# Nanobody substitutions against cysteine dioxygenase

The target is cysteine dioxygenase from Flavobacteriaceae.

Target sequence: MNSTKIPQDPVQTLSELISVLDEEERANYTTILKSLNLPITEFEKYATWSNTCYTRNCIVENENFELILICWENEQSTPVHDHGGEECWVRFLKGEFKENIYKENDEGQLDIVKTTRTQSGDISYMVDFMGYHNLENLSNKRSMSLHLYAKPIKDCNVYDVKRNKFVRKELSYDTLEGIQQTKTKKTKKSICLN

Starting nanobody, numbered sequentially along the chain: EVQLVESGGGLVQTGDSLRLSCAASGSTSPIDSAAWFRQAPGKQRELVARVRSSGSTRYADFAKVRFTISRDTAKQTVYLQMSSLRPEDTAVYYCAVDIDFQAYWGQGTQVTVSS

In silico complex, binder last:
């Protein structure tokens, strides 16, 4: 693993974050995300909300990574899923979350191997080979999380509880375009199954 | 303290084979899942292959036919058998492992494939 190259100054804007991610190697992404000191208002201009499912709001997508703001009404959660073979970082921006990590046991069933209660500022890192997870908004209010994927994830495996097996699902954005003055096209629904 | 020791890299000619090894030490817990990544100059690191605790494997498209990931849990070691090497396989190859749900990365081993 390369030595860490941390910016001398903390990242202060989303534009700075995107520039640093464009320039740096993936080995440095955890450190970059830990150094964020952005006011929540930097993210709120990308936020959209839905009572039926969390929203996926793409701030930027390119060949090397995608940066997505996920906005959660109270009690919203993801199904259990993987990350399509990629490295994934989640910075929890606002609110409290529960993250469960799952692995297959010897009988092919999913067992929870770790449960974490997260707060604003926490970072979760997961490489796809490590297993599966789900996220649940524990706040009695709106929460926000910032998701960085090492490549745009077009589909992933989502666990179908009733059939006791994974199914492949296409992913889509609820909004697309990281700049506020560019109108966001309505996209296909998130992978929300509930 | 967990340490990963990667070995088996080097300079070879087009068409040659290499076997990369990644041995974990300093932990009483076994390797659960593992992967090999590679990073060519000027590019981001990319998945080559991974193996989960179930034994299930996944390969990048460029690796599906020519490379095989395996592990020996008794030796706490992960392998990448590479055959029919090409110049575009030139990269630093990194081992990544999951022990007690913590990711560990090796420091990398250089593979250089000449024409």
């Amino acid at each position: 693993m390369n030595s860490t190259k941390i910016p001398q100054d903390p990242v202060q804007t989303l534009s700075e974050l995107i520039s640093v991610l464009d320039e740096e190697e993936r080995a440095n992404y955890t450190t970059i995300l830990k150094s964020l000191n952005l006011p929540i208002t930097e993210f709120e201009k990308y936020a959209t909300w839905s009572n039926t499912c969390y929203t996926r709001n793409c701030i930027v997508e390119n060949e090397n990574f995608e940066l997505i703001l996920i906005c959660w009404e109270n009690e919203q959660s993801t199904p259990v899923h993987d990350h399509g073979g990629e490295e994934c970082w989640v910075r929890f921006l606002k609110g409290e979350f529960k993250e469960n990590i799952y692995k297959e046991n010897d009988e092919g069933q999913l067992d929870i191997v770790k449960t974490t209660r997260t707060q604003s500022g926490d970072i979760s890192y997961m490489v796809d080979f490590m297993g599966y997870h789900n996220l649940e908004n524990l706040s009695n209010k709106r929460s926000m999380s910032l998701h960085l994927y090492a490549k745009p994830i077009k589909d992933c495996n989502v666990y179908d509880v009733k059939r006791n097996k994974f199914v492949r699902k296409e992913l889509s954005y609820d909004t697309l375009e990281g700049i506020q003055q560019t109108k966001t096209k309505k996209t296909k629904k998130s992978i929300c199954l509930n | 303290e967990v340490q990963l020791v990667e070995s088996g890299g080097g300079l070879v000619q087009t068409g040659d084979s290499l076997r990369l090894s990644c041995a974990a030490s300093g932990s009483t817990s076994p390797i659960d899942s593992a992967a090999w990544f590679r990073q060519a100059p000027g590019k981001q690191r990319e998945l080559v292959a991974r193996v989960r605790s179930s034994g299930s494997t996944r390969y990048a498209d460029f690796a599906k036919v020519r490379f095989t990931i395996s592990r020996d849990t008794a030796k706490q070691t992960v392998y990448l058998q590479m055959s029919s090497l090409r110049p575009e396989d030139t990269a630093v190859y990194y081992c990544a492992v999951d022990i007690d749900f913590q990711a560990y990365w090796g420091q990398g081993t250089q593979v250089t494939v000449s024409s």

All structures and binding effects here are computed predictions, not measurements.

## Design 1: R50I + D98I

Q: The binder's R50, in CDR2, rests against target F129. Its D98, in CDR3, forms a salt bridge with target K103 and packs against F129 and M130. What happens if both become isoleucine?

A: The predicted effect is strongly negative, so the starting design remains the incumbent, the best so far. Both isoleucines keep the packing, but the bridge disappears and the binder shifts. Leaving K103 without this acidic partner may contribute, though R50I could too.

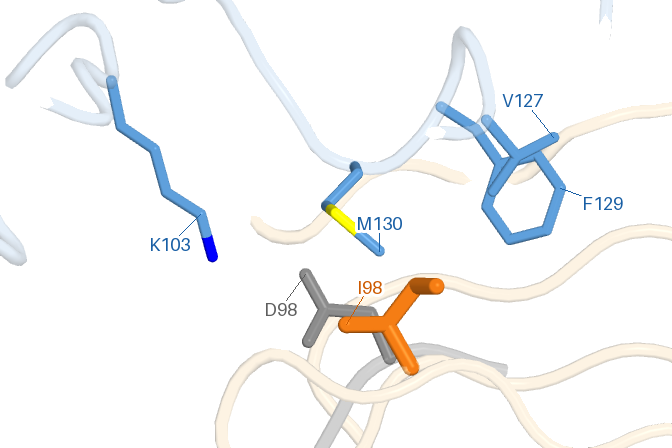
D98I near target K103, F129 and M130, with the old side chain gray, the new one orange and target residues blue. Here and below, any dashes link polar atoms that lie close in one sampled model; a bond that most other predictions lack is treated as absent in the text.

## Design 2: A34N + D98W

Q: Binder A34, in CDR1, only grazes target F129, while D98 pairs with target K103. How do asparagine and tryptophan fare?

A: This pair has a large negative predicted effect. No reliable binding pose emerges. Tryptophan removes the charge and may be too bulky, but its role cannot be separated from asparagine's.

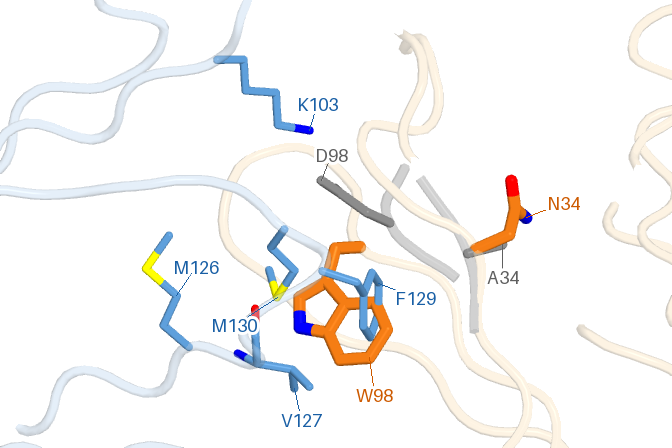
D98W and A34N laid onto the incumbent's pose, near target K103, F129 and M130.

## Design 3: A35L + F101D

Q: Binder A35, in CDR1, lies against target F129, and F101, in CDR3, against target K103. What follows from enlarging the first and making the second acidic?

A: The predicted effect is again sharply negative. The binder has no dependable placement. Leucine may crowd F129, although aspartate could also be responsible.

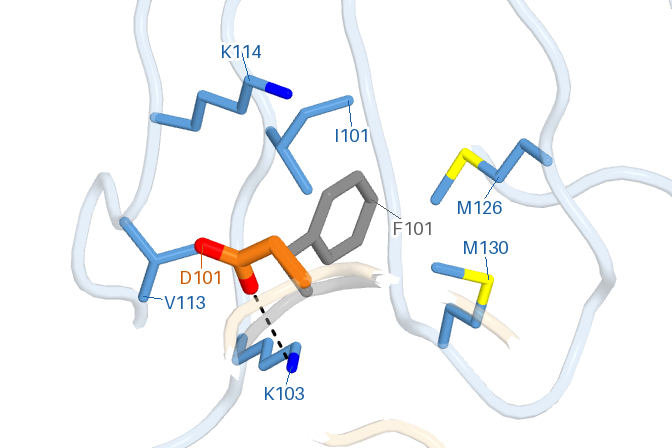
F101D near target K103, V113 and K114.

## Design 4: D32K + R52K

Q: Binder D32, in CDR1, forms a salt bridge with target K103. R52, in CDR2, bridges to target D128 and hydrogen-bonds to its backbone and to Y132. What if both become lysine?

A: The predicted effect is negative. Those bonds vanish, with binder K32 just brushing target K103 and K52 brushing target E104. Replacing an attraction to K103 with a like charge is a plausible cause.

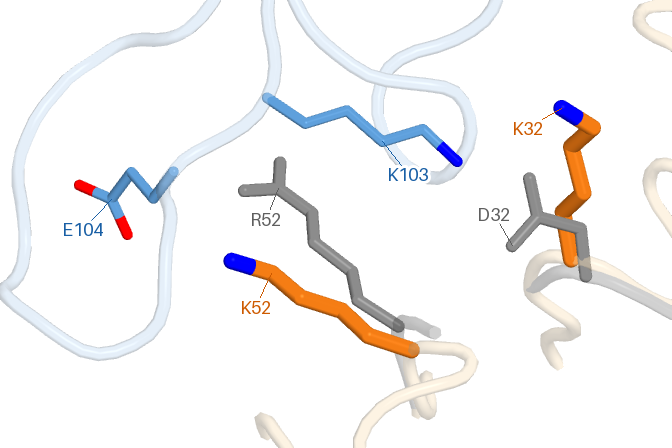
R52K and D32K near target K103 and E104, with the old binder laid onto the new pose.

## Design 5: S33N + D98N

Q: Binder S33, in CDR1, touches target F129 and hydrogen-bonds to its backbone, while D98 bridges to target K103. What does asparagine do at both?

A: The incumbent stays, as the predicted effect is negative. N33 retains serine's contacts, and N98 keeps the packing but loses the bridge. Since asparagine resembles aspartate in shape, the missing charge is a likely explanation, though it is not isolated.

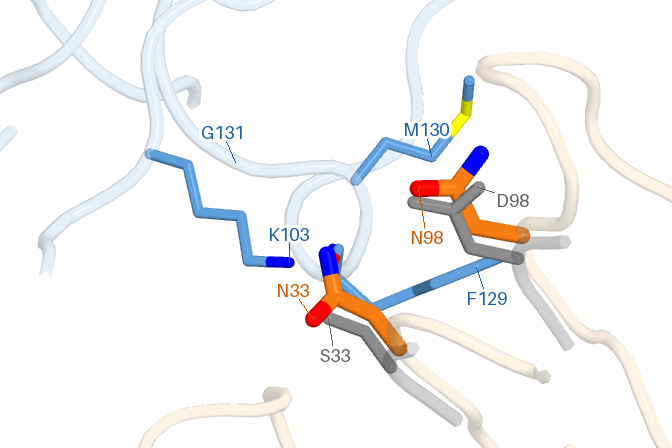
D98N and S33N near target K103, F129 and M130.

## Design 6: R52K + F101Y

Q: Binder R52 bonds to target D128 and Y132, and F101 leans on target K103. How do two conservative substitutions compare?

A: Their predicted effect is neutral, and neither is kept. K52 trades the polar bonds for contact with target F129, while Y101 rests on target V113. This tolerance points toward D32K as the costly substitution in design 4.

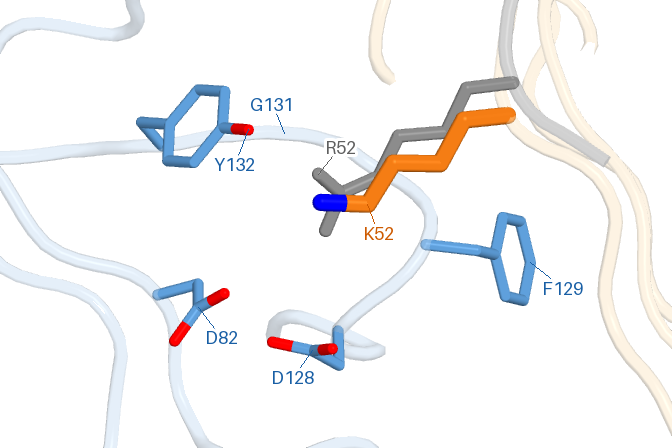
R52K near target D128, F129 and Y132.

## Design 7: Q102E

Q: Binder Q102, in CDR3, hardly reaches target M130. What does a negative charge do here?

A: The predicted effect is negligible, so the incumbent stands. E102 gains a salt bridge with target K114. Perhaps the pairing only repays the cost of drawing both charges away from water.

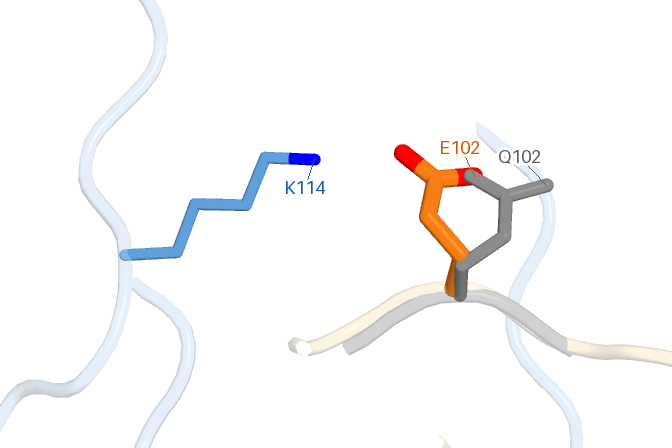
Q102E beside target K114.

## Design 8: S33L + F101W

Q: Binder S33 bonds to the backbone of target F129, and F101 contacts target K103. What comes of larger hydrophobic side chains at both?

A: A strongly negative effect is predicted. L33 loses the hydrogen bond and packs against target K103, F129 and M130, while W101 spreads across target I101, K103, K114, M126 and M130. The binder shifts, suggesting that the extra bulk displaces it.

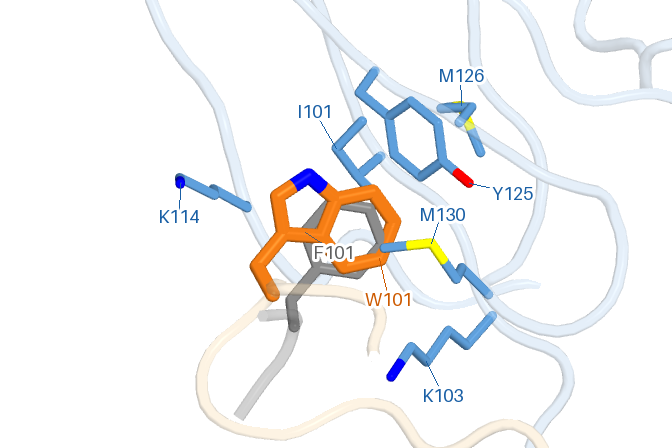
F101W among target I101, K103, K114, M126 and M130.

## Design 9: D32G

Q: Binder D32 packs and pairs with target K103. What happens without its side chain?

A: The predicted effect is negative. G32 makes no lasting contact, and neighboring S33 loses its bond to target F129. The aspartate probably helps hold CDR1 in place, and glycine's flexibility may add to the loss.

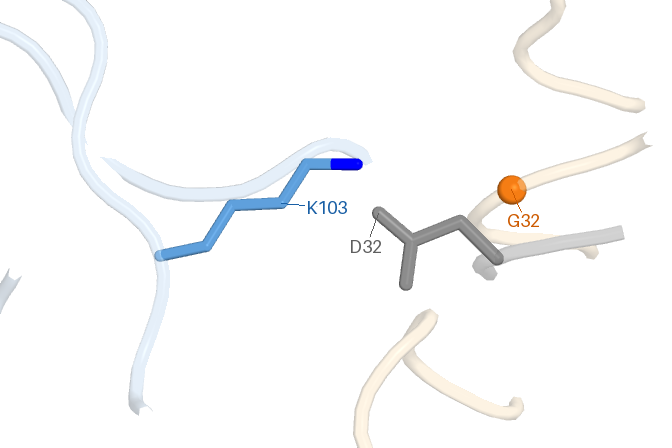
D32G near target K103.

## Design 10: S33L

Q: Binder S33 sits against target F129, bonded to its backbone. What does leucine do alone?

A: By itself, it has a negative predicted effect. The hydrogen bond goes and the pose moves, despite added packing on target K103 and M130. Space here seems limited. Design 8's larger loss suggests that F101W carries a further cost.

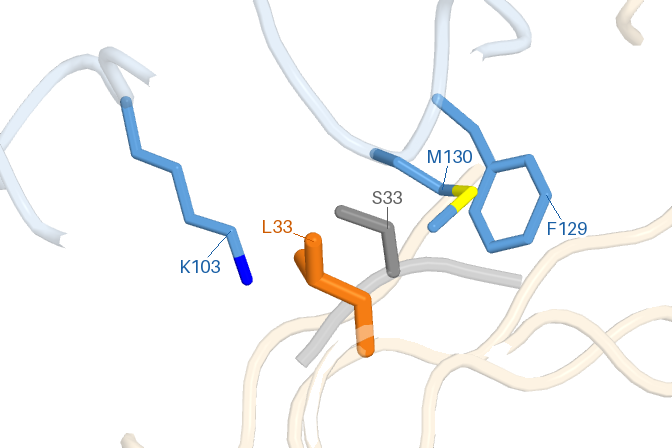
S33L near target K103, F129 and M130.

## Design 11: R58G + A96P

Q: Binder R58, in CDR2, bridges to target D128 but also lies near the like-charged target R168. A96, in CDR3, touches target F129. How do glycine and proline fare?

A: The predicted effect is positive, and this design becomes the incumbent. G58 has no lasting target contact, while P96 still meets F129. Relief of repulsion from R168 or a stiffer base for CDR3 could explain the gain, but the two are not separated.

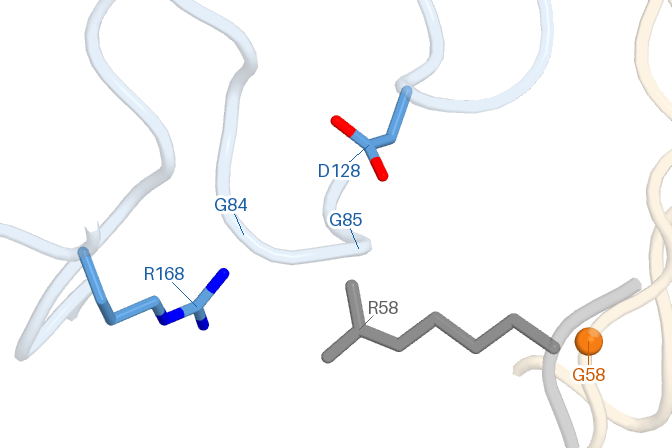
R58G near target D128 and R168.

## Design 12: F101N

Q: In the incumbent, binder F101 lies against target V113 and K114. What if the ring gives way to a small amide?

A: With a positive predicted effect, F101N is carried forward. N101 keeps that packing and adds hydrogen bonds to target K103 and the backbone of V113. These polar partners probably suit an amide better than a ring that cannot form such bonds.

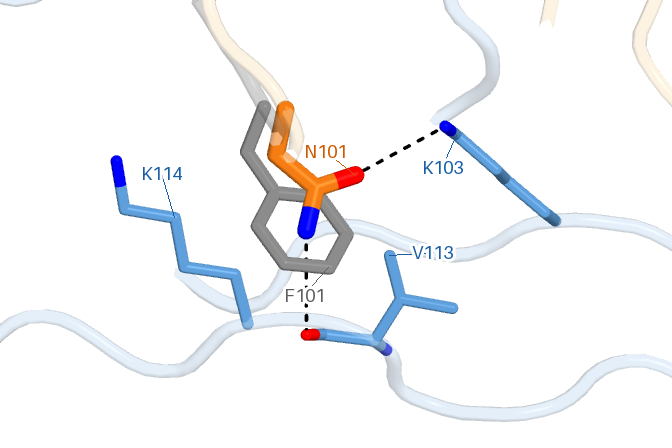
F101N beside target K103, V113 and K114.

## Design 13: S33G + Q102E

Q: Binder S33 now only packs against target F129, and Q102 skims target M130. What do glycine and glutamate do together?

A: The predicted effect is positive, and both join the incumbent. G33 scarcely touches F129, binder D98 gains packing on that ring, and E102 bridges to target K114. Glycine may let the loops settle closer. However, Q102E was neutral only in an earlier background, so neither gets sole credit.

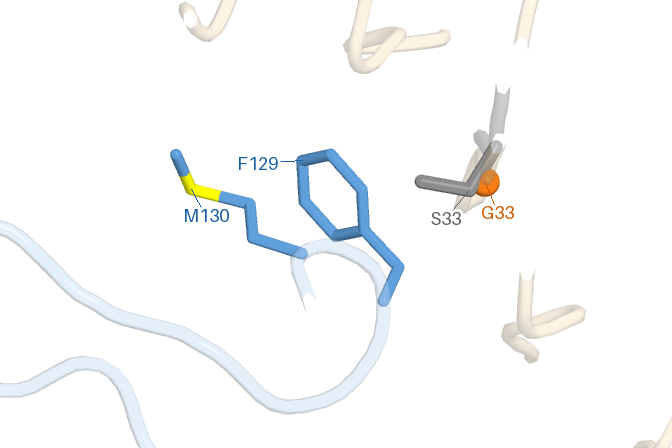
S33G near target F129 and M130.

## Design 14: A35F + P96Y

Q: Binder A35 and P96 both sit against target F129. What happens when both become aromatic?

A: The predicted effect is heavily negative. No trustworthy pose is found. The added rings probably fill space that F129 needs, consistent with design 3, which also enlarges position 35.

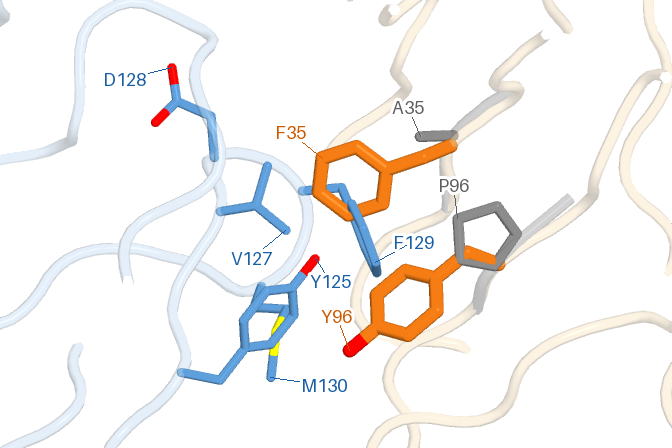
P96Y and A35F laid onto the incumbent's pose, near target Y125, V127 and F129.

## Design 15: D32T

Q: Binder D32 retains its salt bridge to target K103. How does uncharged threonine compare?

A: The predicted effect is neutral, and D32 stays. T32 hydrogen-bonds to K103 instead. Given the losses in the glycine and lysine designs, this position appears to need a compatible polar partner for K103, charged or not.

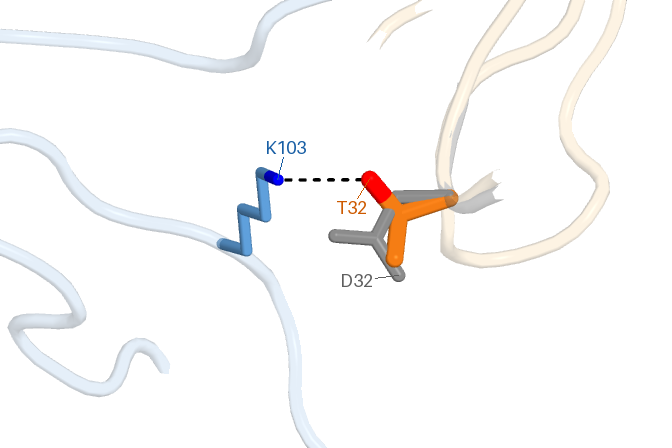
D32T beside target K103.

## Design 16: R52K

Q: Binder R52 now bridges to target D82 and D128 and hydrogen-bonds to Y132 and the D128 backbone. What does lysine do alone?

A: The predicted effect is essentially nil, leaving R52 in place. K52 keeps only the bond to Y132. The contacts do not explain why losing the rest costs so little.

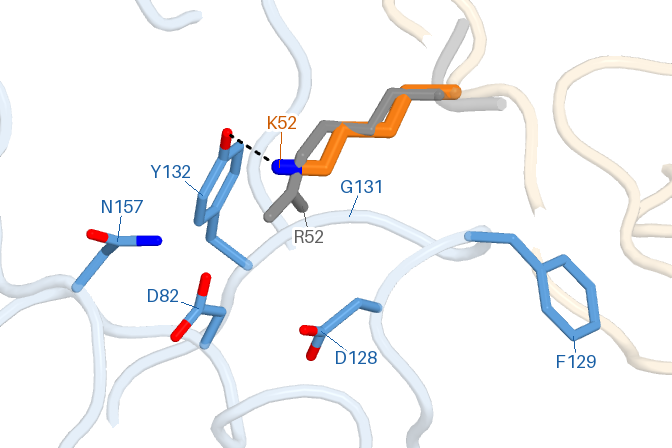
R52K near target D82, D128 and Y132.

## Design 17: V51I

Q: Binder V51, in CDR2, has only marginal contact with target F129. What does a slightly larger side chain change?

A: A neutral effect is predicted, so valine stays. I51 remains just as peripheral, probably leaving the extra carbon nothing on the target to engage.

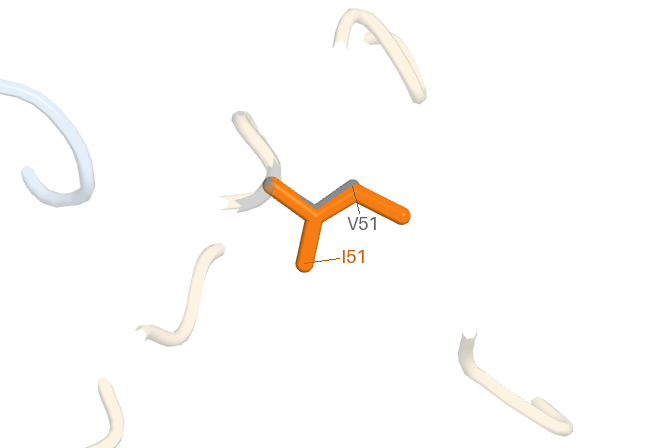
V51I, with no target residue close enough to be drawn.

## Design 18: A34F + D98T

Q: Binder A34 grazes target F129, while D98 bridges to target K103 and packs against F129 and M130. How do phenylalanine and threonine fare?

A: The predicted effect is negative, and the incumbent holds. F34 gains no real contact, and T98 only brushes its former partners. Losing the aspartate is a likely cause, although it is never replaced on its own.

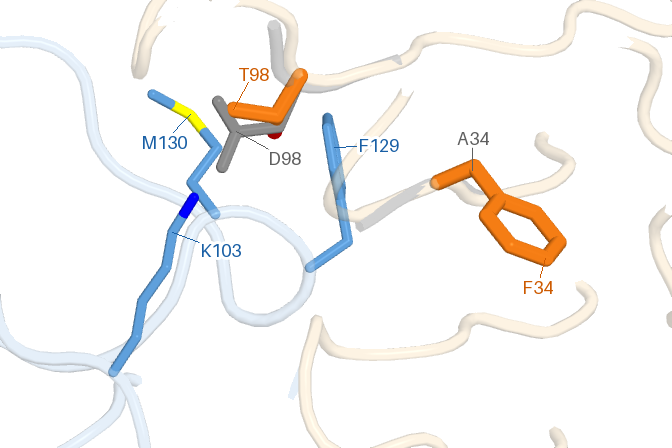
D98T and A34F near target K103, F129 and M130.

## The final design

Design 13 is the best overall, carrying S33G + R58G + A96P + F101N + Q102E. Its predicted effect relative to the start is strongly positive, and its interface is modelled with confidence.

Final sequence: EVQLVESGGGLVQTGDSLRLSCAASGSTSPIDGAAWFRQAPGKQRELVARVRSSGSTGYADFAKVRFTISRDTAKQTVYLQMSSLRPEDTAVYYCPVDIDNEAYWGQGTQVTVSS

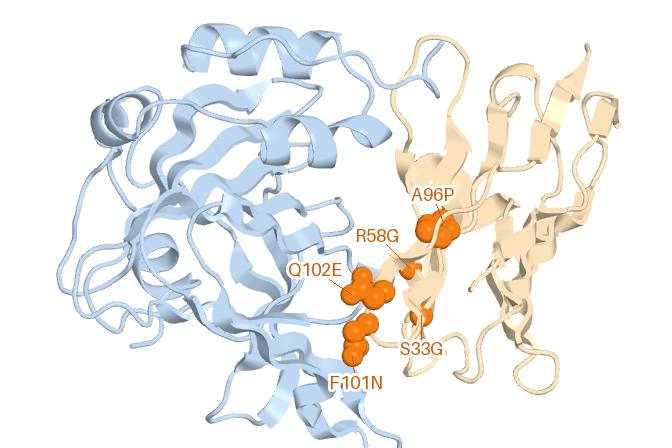
The final complex, with the target pale blue, the binder pale orange and side chains that differ from the start as orange spheres.

## What this target wants

The predictions favor compact side chains around target F129: alanine at binder position 35, proline or alanine at 96, and glycine or serine at 33.

They also favor polar partners for target K103: aspartate at binder position 98, aspartate or threonine at 32, and asparagine at 101, which also bonds to the backbone of target V113. Binder E102 pairs with target K114, though its own benefit is unproven.

Near target D128 and Y132, arginine or lysine serves at binder position 52, while R58 is dispensable, at least alongside P96. Framework residues Q44 and R45 hold the target's E24–A27 stretch, and R45 bridges to target E87, but neither is tested by substitution.

The predictions argue against bulk beside F129, tryptophan at binder position 101, glycine or a positive charge at 32, and removing the acid at 98, although much of this evidence comes from paired substitutions.